The target is antibiotic biosynthesis monooxygenase from Actinomycetota: MSQILVVATLKIQDGKVDEAVAALTPVVEATHEEEGCLSYVLHRDINDPNTLVFVERWASQEALNGHMQQPHMLKLVELAGTMLAEPPQITFCESLGIGSSPKGSFDS

The starting binder is a nanobody, numbered sequentially along its chain: QLQLVESGGGLVQAGGSMRLSCAASRNVGKDWVGWHRQAPGKQRELVAKIYPEDIYYADSVKGRFTISRDNTKNTVYLQMNSLKVEDTAVYYCAAWVFSELQSYWGQGTQVTVSS

Backbone model:
Amino acid sequence: MSQILVVATLKIQDGKVDEAVAALTPVVEATHEEEGCLSYVLHRDINDPNTLVFVERWASQEALNGHMQQPHMLKLVELAGTMLAEPPQITFCESLGIGSSPKGSFDS
Amino acid sequence: QLQLVESGGGLVQAGGSMRLSCAASRNVGKDWVGWHRQAPGKQRELVAKIYPEDIYYADSVKGRFTISRDNTKNTVYLQMNSLKVEDTAVYYCAAWVFSELQSYWGQGTQVTVSS
């Protein structure tokens, strides 16, 4: 049973990035309170200011499923419907454990 | 699991009109549905979007293009009027289905506007 890594790429409509970051801030804060959220970090593409990227780690599939039912996530989906320039790209990953510690893993 | 099939593209003279259809394999009336286009050598851009009660148009098409849907046919339309050569692109239908955390893209339909 392994942790789930999630990479979610959100392309925001031109001119709405600051609004999107503001709307996502309370979602990040609420998500950090969830049991089973190991990390939940919002990033901006350094070459495209309209692209935001979540890199997330979840303790289990059950934790991730619970996250998707939280009120703050349901509210996020409503807000995203008005701000996205295209459907999000979401990849669910497990780490392969390749290479040496600590560079080959996210353990800390 | 959701299939999106675009149709209605082809060759049209500048100033003309064309209607694109995006047929979904099931109801998407509560989902985010958008029309995108990609011209050769350019990045794909959002042209129009419908999300139940919210409609968006890119500045380059406002007043000329209209997005609409017919939920009895599971189809989203893009009516394109006053077409310009600059509208030449492959047009893609896309949908975001939250209940599945899944995004879907069609295969695209070519629109060519000749002068």

All structures and binding outcomes here are computed predictions, and none has been measured.

The first trial makes two swaps in the binder: aspartate in place of Tyr56 in CDR2 and isoleucine in place of Phe98 in CDR3. Predicted affinity increases greatly over the start. Tyr56 only rests against the target's Gln13, whereas aspartate hydrogen-bonds to it and forms a salt bridge with nearby Lys16. Ile98 keeps the target's Val77 but gives up Leu74. Elsewhere, the binder's Arg44, Leu46 and Leu101 gain contacts with the target's Glu86, Gln13 and Val77, respectively. The new polar pairing may explain the gain, though neither swap is tested alone. Both carry forward into the reference, the best design so far, on which each new trial builds.

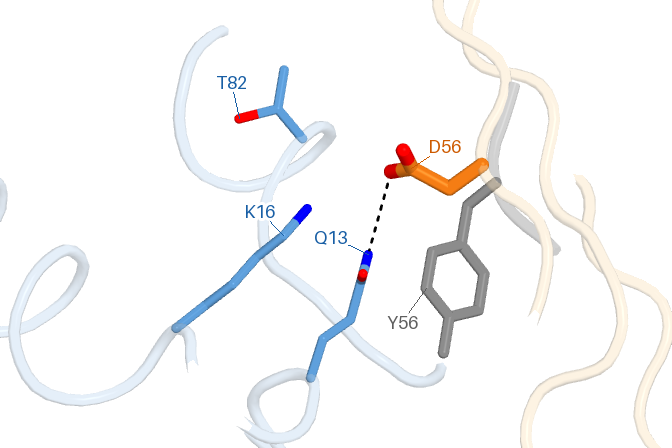
Aspartate (orange) in place of Tyr56 (gray), with the target's Gln13, Lys16 and Thr82 in blue. Each close-up shows one of several predicted models, with close polar atoms joined by dashes; some don't hold up in repeat predictions, and the text doesn't count them.

The second trial puts tyrosine in place of Leu101 in CDR3, and predicted binding is impaired. Both side chains touch the target's Met68, but tyrosine trades Val77 for Ile90. A compact aliphatic group probably suits this hydrophobic patch better than a ring with a polar tip. Leu101 stays.

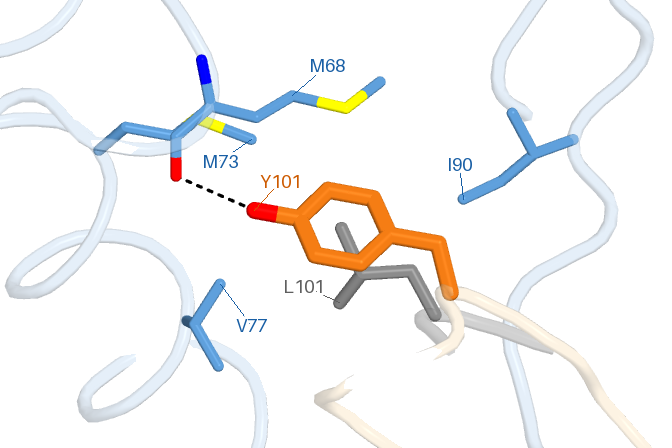
Tyrosine in place of Leu101, near the target's Met68, Met73, Val77 and Ile90.

Against the reference, lysine in place of Pro52 in CDR2 likely wins on predicted binding. Proline has no lasting contact with the target, while the long, positively charged lysine forms a salt bridge with Glu78 on a target helix. The binder's Tyr51 gains a hydrogen bond to the same glutamate, although its Leu101 loses the target's Val77. Engaging the acidic side chain appears to outweigh that loss, and Lys52 joins the reference.

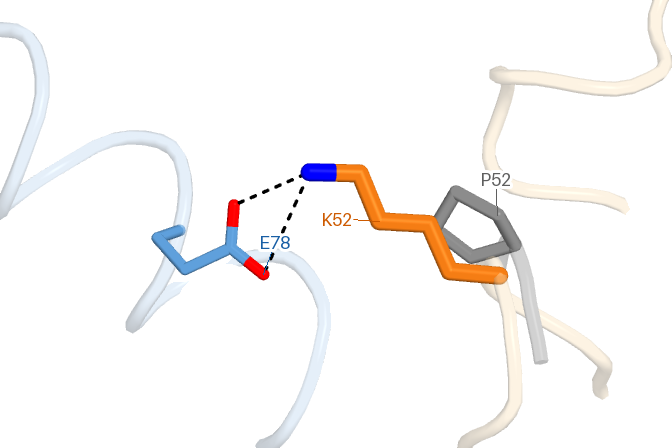
Lysine in place of Pro52, with the target's Glu78.

The variant with methionine in place of Trp96 in CDR3 is expected to lose much of its affinity. Tryptophan's broad ring spans the target's Val77, Ala80, Leu84, Pro87 and Pro88, bridging a helix and the loop after it. Methionine reaches only the prolines, which suggests that hydrophobicity without breadth is not enough. Trp96 is kept.

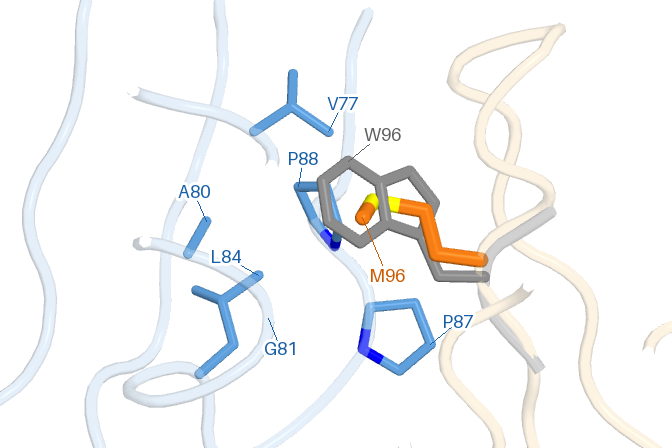
Methionine in place of Trp96, among the target's Val77, Ala80, Leu84, Pro87 and Pro88.

With glycine in place of Asp54 in CDR2 and threonine in place of Ser103 in CDR3, computed affinity decreases sharply. Glycine gives up the contact with the target's Thr82. Threonine, like serine, lies against the target's Pro87 and hydrogen-bonds to the backbone of Pro88. The lost contact or a more flexible CDR2 could be responsible, but the trial cannot separate the swaps, and neither is kept.

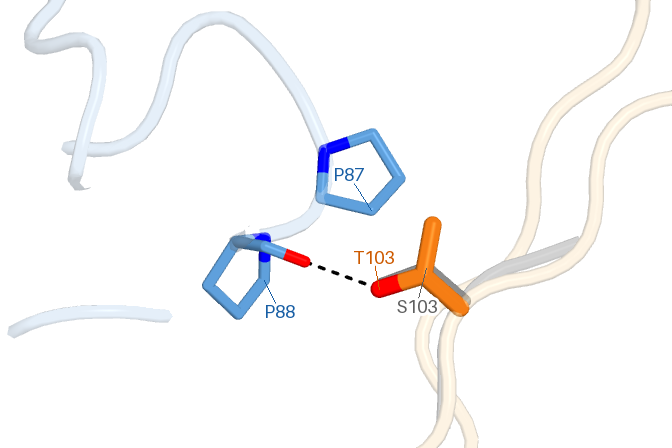
Threonine in place of Ser103, beside the target's Pro87 and Pro88.

Under the next swap, tryptophan in place of Tyr51 in CDR2, modelled binding is preserved. Tyrosine hydrogen-bonds to the target's Glu78 and lies over Glu78 and Gly81. Tryptophan covers the same residues, adds Thr82 and bonds to the backbone of Glu78, while the binder's Asp56 loses some contact with the target's Gln13. Either aromatic ring seems to serve on this helix. With no clear gain, the reference retains tyrosine.

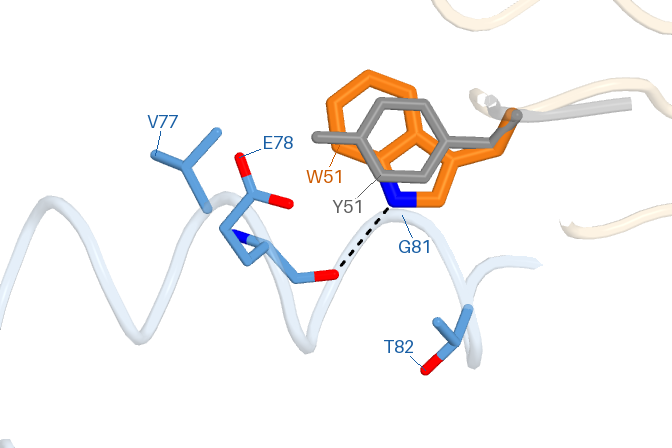
Tryptophan in place of Tyr51, with the target's Val77, Glu78, Gly81 and Thr82.

Compared with the reference, lysine in place of Tyr51 together with glutamine in place of Asp54 likely loses heavily on predicted binding. The variant cannot be placed reliably on the target, so there are no new contacts to explain the result. Both swaps are dropped.

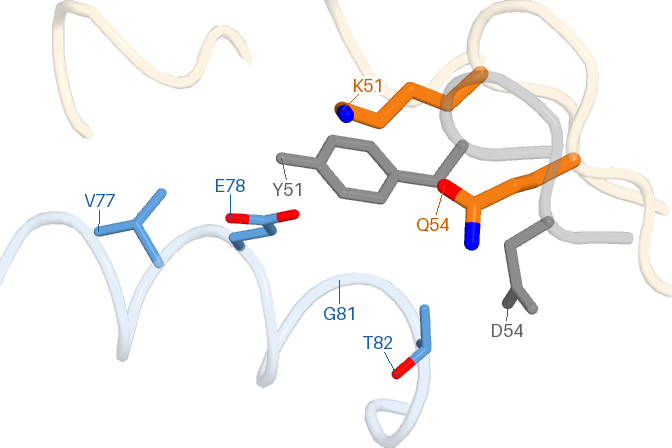
Lysine in place of Tyr51 and glutamine in place of Asp54, with the target's Glu78, Gly81 and Thr82.

A variant carrying serine in place of Asp54 and isoleucine in place of Ser103 is predicted to lose a great deal of affinity. Its position on the target is uncertain. Isoleucine is bulkier than serine and has no hydroxyl to offer the backbone of the target's Pro88, but that is only a possible cause, since position 54 changes too. The reference stands.

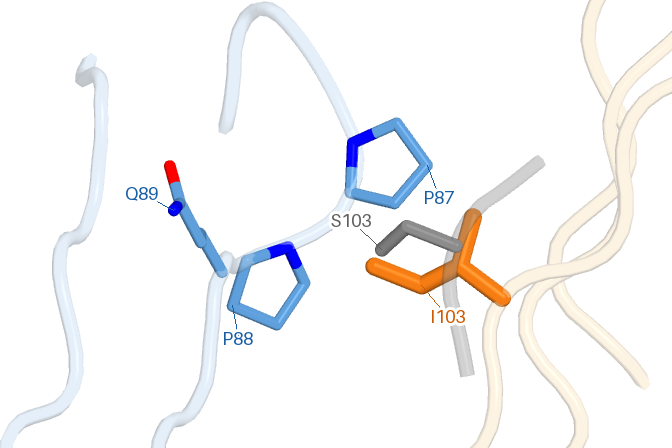
Isoleucine in place of Ser103, with the target's Pro87, Pro88 and Gln89.

Following two CDR3 swaps, leucine in place of Trp96 and tyrosine in place of Leu101, predicted affinity falls steeply. No dependable bound arrangement emerges, so the contacts cannot be compared. The result agrees with the earlier trials in which Tyr101 and a smaller residue at 96 each did harm alone. Neither swap is adopted.

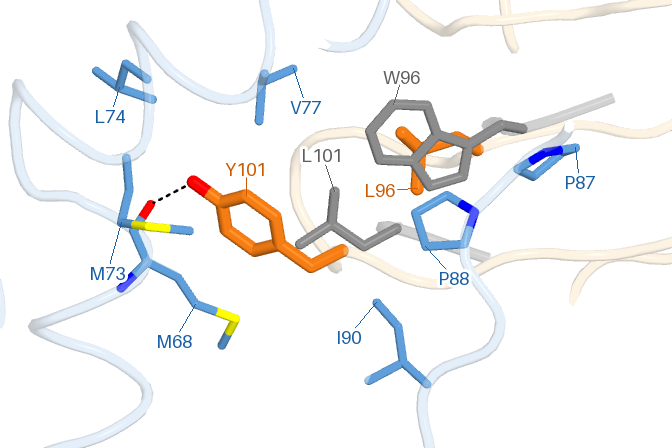
Leucine in place of Trp96 and tyrosine in place of Leu101, with the target's Met68, Val77, Pro87, Pro88 and Ile90.

With arginine in place of Tyr51 as the only swap, computed binding is badly impaired. A positive charge might seem a natural partner for the target's Glu78, yet arginine only grazes it. The binder's Trp32 also loses its hydrogen bond to the target's Gly81 and its contacts with Leu84 and Ala85. A new bond from the binder's Lys49 to the target's Leu84 backbone does not compensate. Position 51 apparently needs a ring more than a charge, and tyrosine stays.

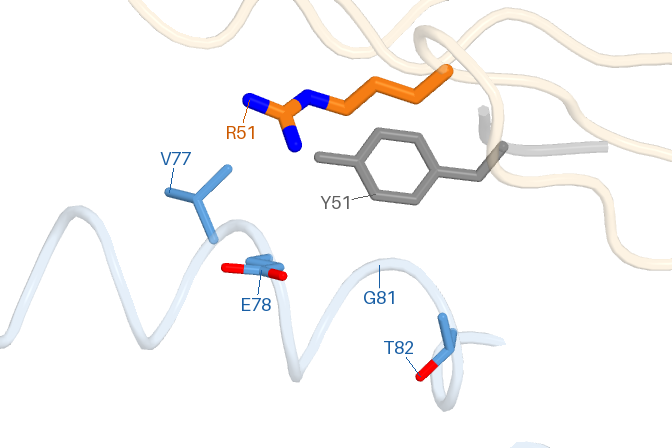
Arginine in place of Tyr51, near the target's Val77, Glu78, Gly81 and Thr82.

Against the reference, tyrosine in place of Trp32 in CDR1 plus glutamate in place of Asp56 likely loses by a wide margin on modelled binding. Tyr32 hydrogen-bonds to the target's backbone at Val77 and Gly81, but no longer covers the loop from Leu84 to Pro87. Glu56 keeps the bond to the target's Gln13 and, despite its unchanged charge, loses the salt bridge with Lys16. The binder's framework residues His36 and Leu46 lose contacts too. Either swap could be to blame, and both are discarded.

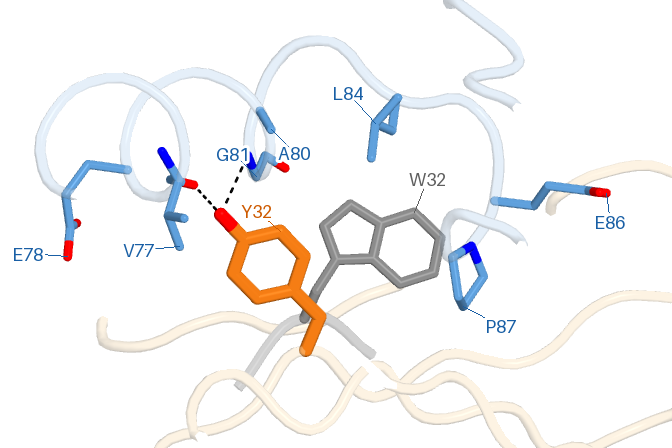
Tyrosine in place of Trp32, with the target's Val77, Gly81, Leu84, Glu86 and Pro87.

The variant with asparagine in place of Ala95 in CDR3 is expected to lose affinity. Both residues merely brush the target's Pro87, so direct contacts do not explain this. The binder's Trp32 and His36 lose touch with the target's Leu84 and Glu86, respectively, hinting that a larger side chain disturbs its neighbours. Alanine remains.

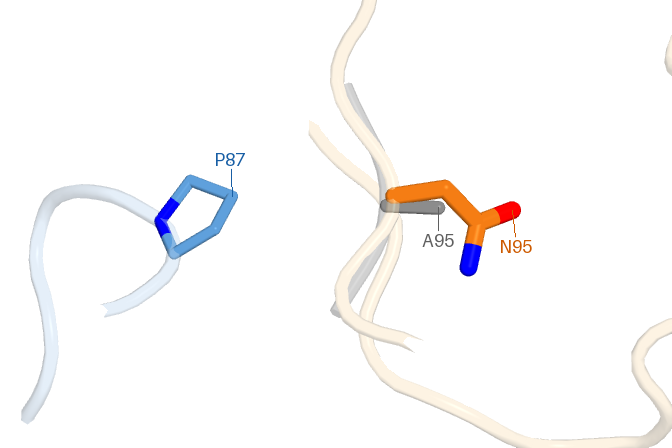
Asparagine in place of Ala95, beside the target's Pro87.

With glycine in place of Tyr51 and serine in place of Asp54, modelled affinity decreases greatly. Gly51 makes no stable contact, although Ser54 picks up hydrogen bonds to the target's Glu78. The binder's Trp32 shifts toward the target's helix, leaving Leu84 and Ala85 and moving its hydrogen bond from the backbone of Gly81 to that of Val77. Removing the ring at 51 may permit this shift, though the paired swaps leave that open. The reference is unchanged.

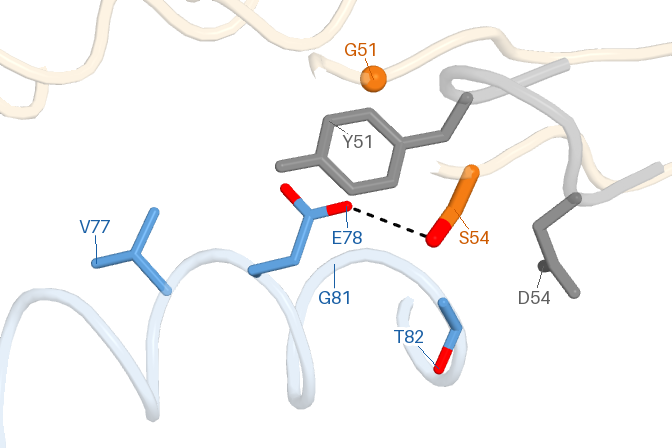
Glycine in place of Tyr51 and serine in place of Asp54, with the target's Val77, Glu78, Gly81 and Thr82.

The next trial puts tyrosine in place of Lys49 in CDR2 and alanine in place of Ser103, and predicted binding is severely impaired. Tyr49 leans on the target's Gly81 and Thr82, and Ala103 still meets its Pro87, but the hydrogen bonds to the target's backbone at Gly81 and Pro88 are gone from these positions. The binder's Trp32 and Leu46 also shed contacts. Simple packing seems a poor substitute for those bonds, though each swap's share is unknown. Neither carries forward.

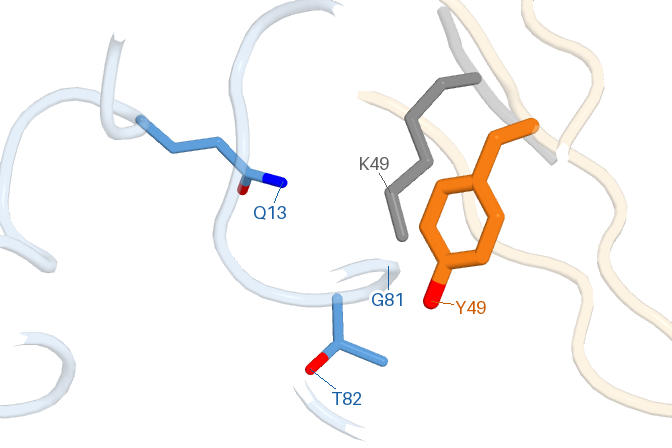
Tyrosine in place of Lys49, near the target's Gln13, Gly81 and Thr82.

Set against the reference, phenylalanine in place of Trp96 likely loses heavily on computed binding. The smaller ring touches the target's Pro87, Pro88 and Ile90 but misses Val77, Ala80 and Leu84, and the binder's Trp32 loses part of its hold. Taken with the methionine trial, this suggests that the site needs tryptophan's full reach, which the reference keeps.

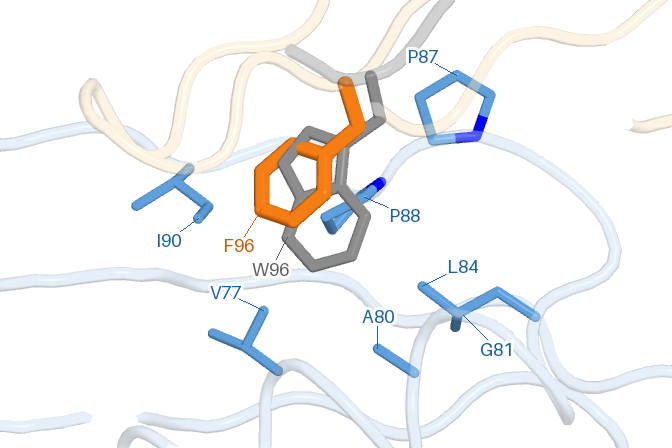
Phenylalanine in place of Trp96, among the target's Val77, Ala80, Leu84, Pro87, Pro88 and Ile90.

The variant with glycine in place of Lys52 is predicted to lose affinity. The salt bridge to the target's Glu78 disappears, as do the contacts of the binder's Tyr51 with that residue. This mirrors the comparison with proline and supports the idea that lysine both pairs with the glutamate and helps its neighbour engage it. Lys52 stays.

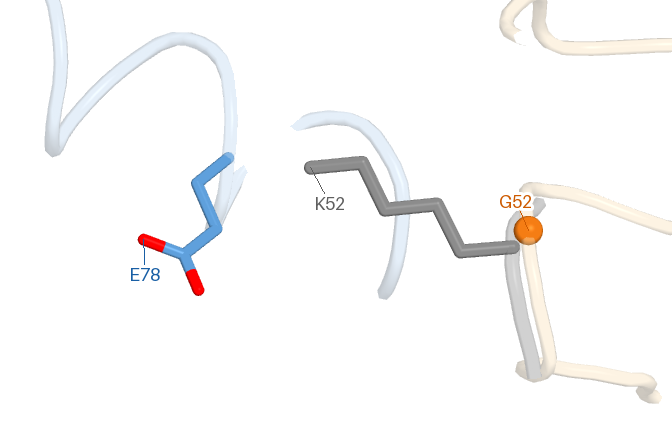
Glycine in place of Lys52, with the target's Glu78.

With tyrosine in place of Asp56 and tyrosine in place of Ser103, expected affinity drops far below that of the reference. The modelled complex is too uncertain to supply contacts. On chemical grounds, the first swap removes the charge that pairs with the target's Lys16, and the second may crowd its Pro87 and Pro88. Both are set aside.

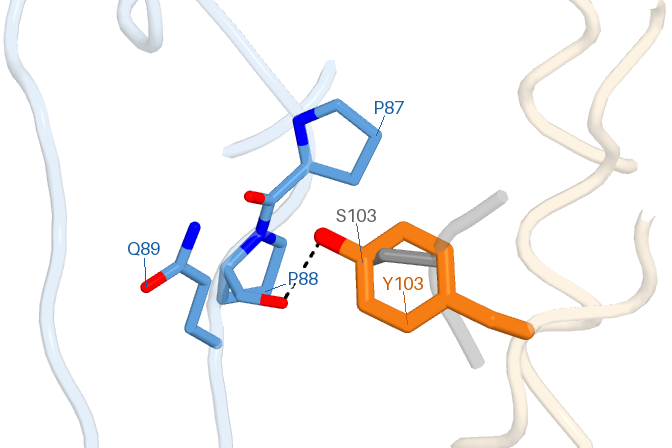
Tyrosine in place of Ser103, with the target's Pro87, Pro88 and Gln89.

Under threonine in place of Tyr51 and phenylalanine in place of Ala95, modelled binding is strongly impaired. Threonine keeps the target's Gly81 but loses Glu78, which now lies close to the like charge of the binder's Glu53. Phe95, like alanine, hardly meets the target's Pro87. The binder's His36 and Leu46 lose contacts, while its Leu101 gains one with the target's Phe92. The missing ring, charge repulsion and bulk at 95 could all contribute. Neither swap is kept.

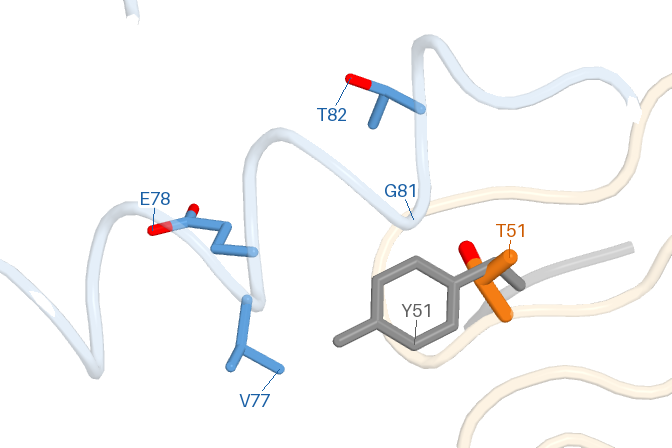
Threonine in place of Tyr51, near the target's Val77, Glu78, Gly81 and Thr82.

The best design overall carries Lys52, Asp56 and Ile98, and is predicted to bind far better than the start, with a confidently modelled interface: QLQLVESGGGLVQAGGSMRLSCAASRNVGKDWVGWHRQAPGKQRELVAKIYKEDIDYADSVKGRFTISRDNTKNTVYLQMNSLKVEDTAVYYCAAWVISELQSYWGQGTQVTVSS

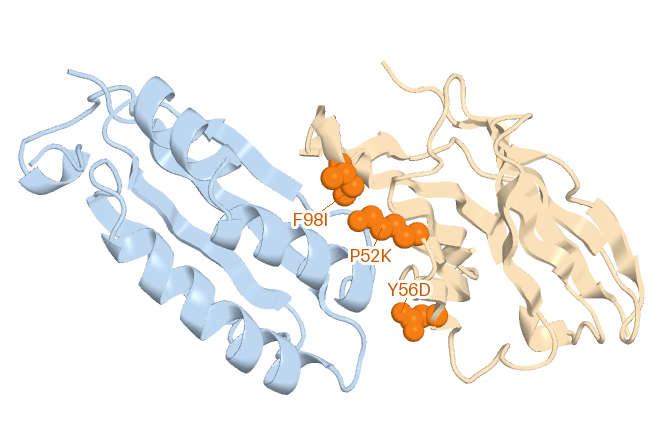
The whole final complex, with the target in pale blue, the binder in pale orange and the side chains that differ from the start as orange spheres.

The predictions favor a binder that covers the target's helix and loop from Val77 to Pro88 with large aromatic side chains. The binder's Trp96 and Trp32 form this core, supported by tyrosine or tryptophan at 51. Beside them, aliphatic Ile98 and Leu101 meet the target's Val77 and Met68, and the binder's framework residues His36, Leu46 and Trp105 line the loop.

Around that core, the predictions favor well-placed polar groups: lysine at 52 for the target's Glu78, and aspartate at 56 for its Gln13 and Lys16. They also favor keeping the binder's Lys49 and Ser103, which bond to the target's backbone, along with its Asp54. The evidence for positions 32, 49, 54, 56, 98 and 103 comes only from paired swaps and is less certain. The changes to avoid are a smaller side chain at 96, a non-aromatic one at 51, loss of the lysine at 52, tyrosine at 101 and added bulk at 95.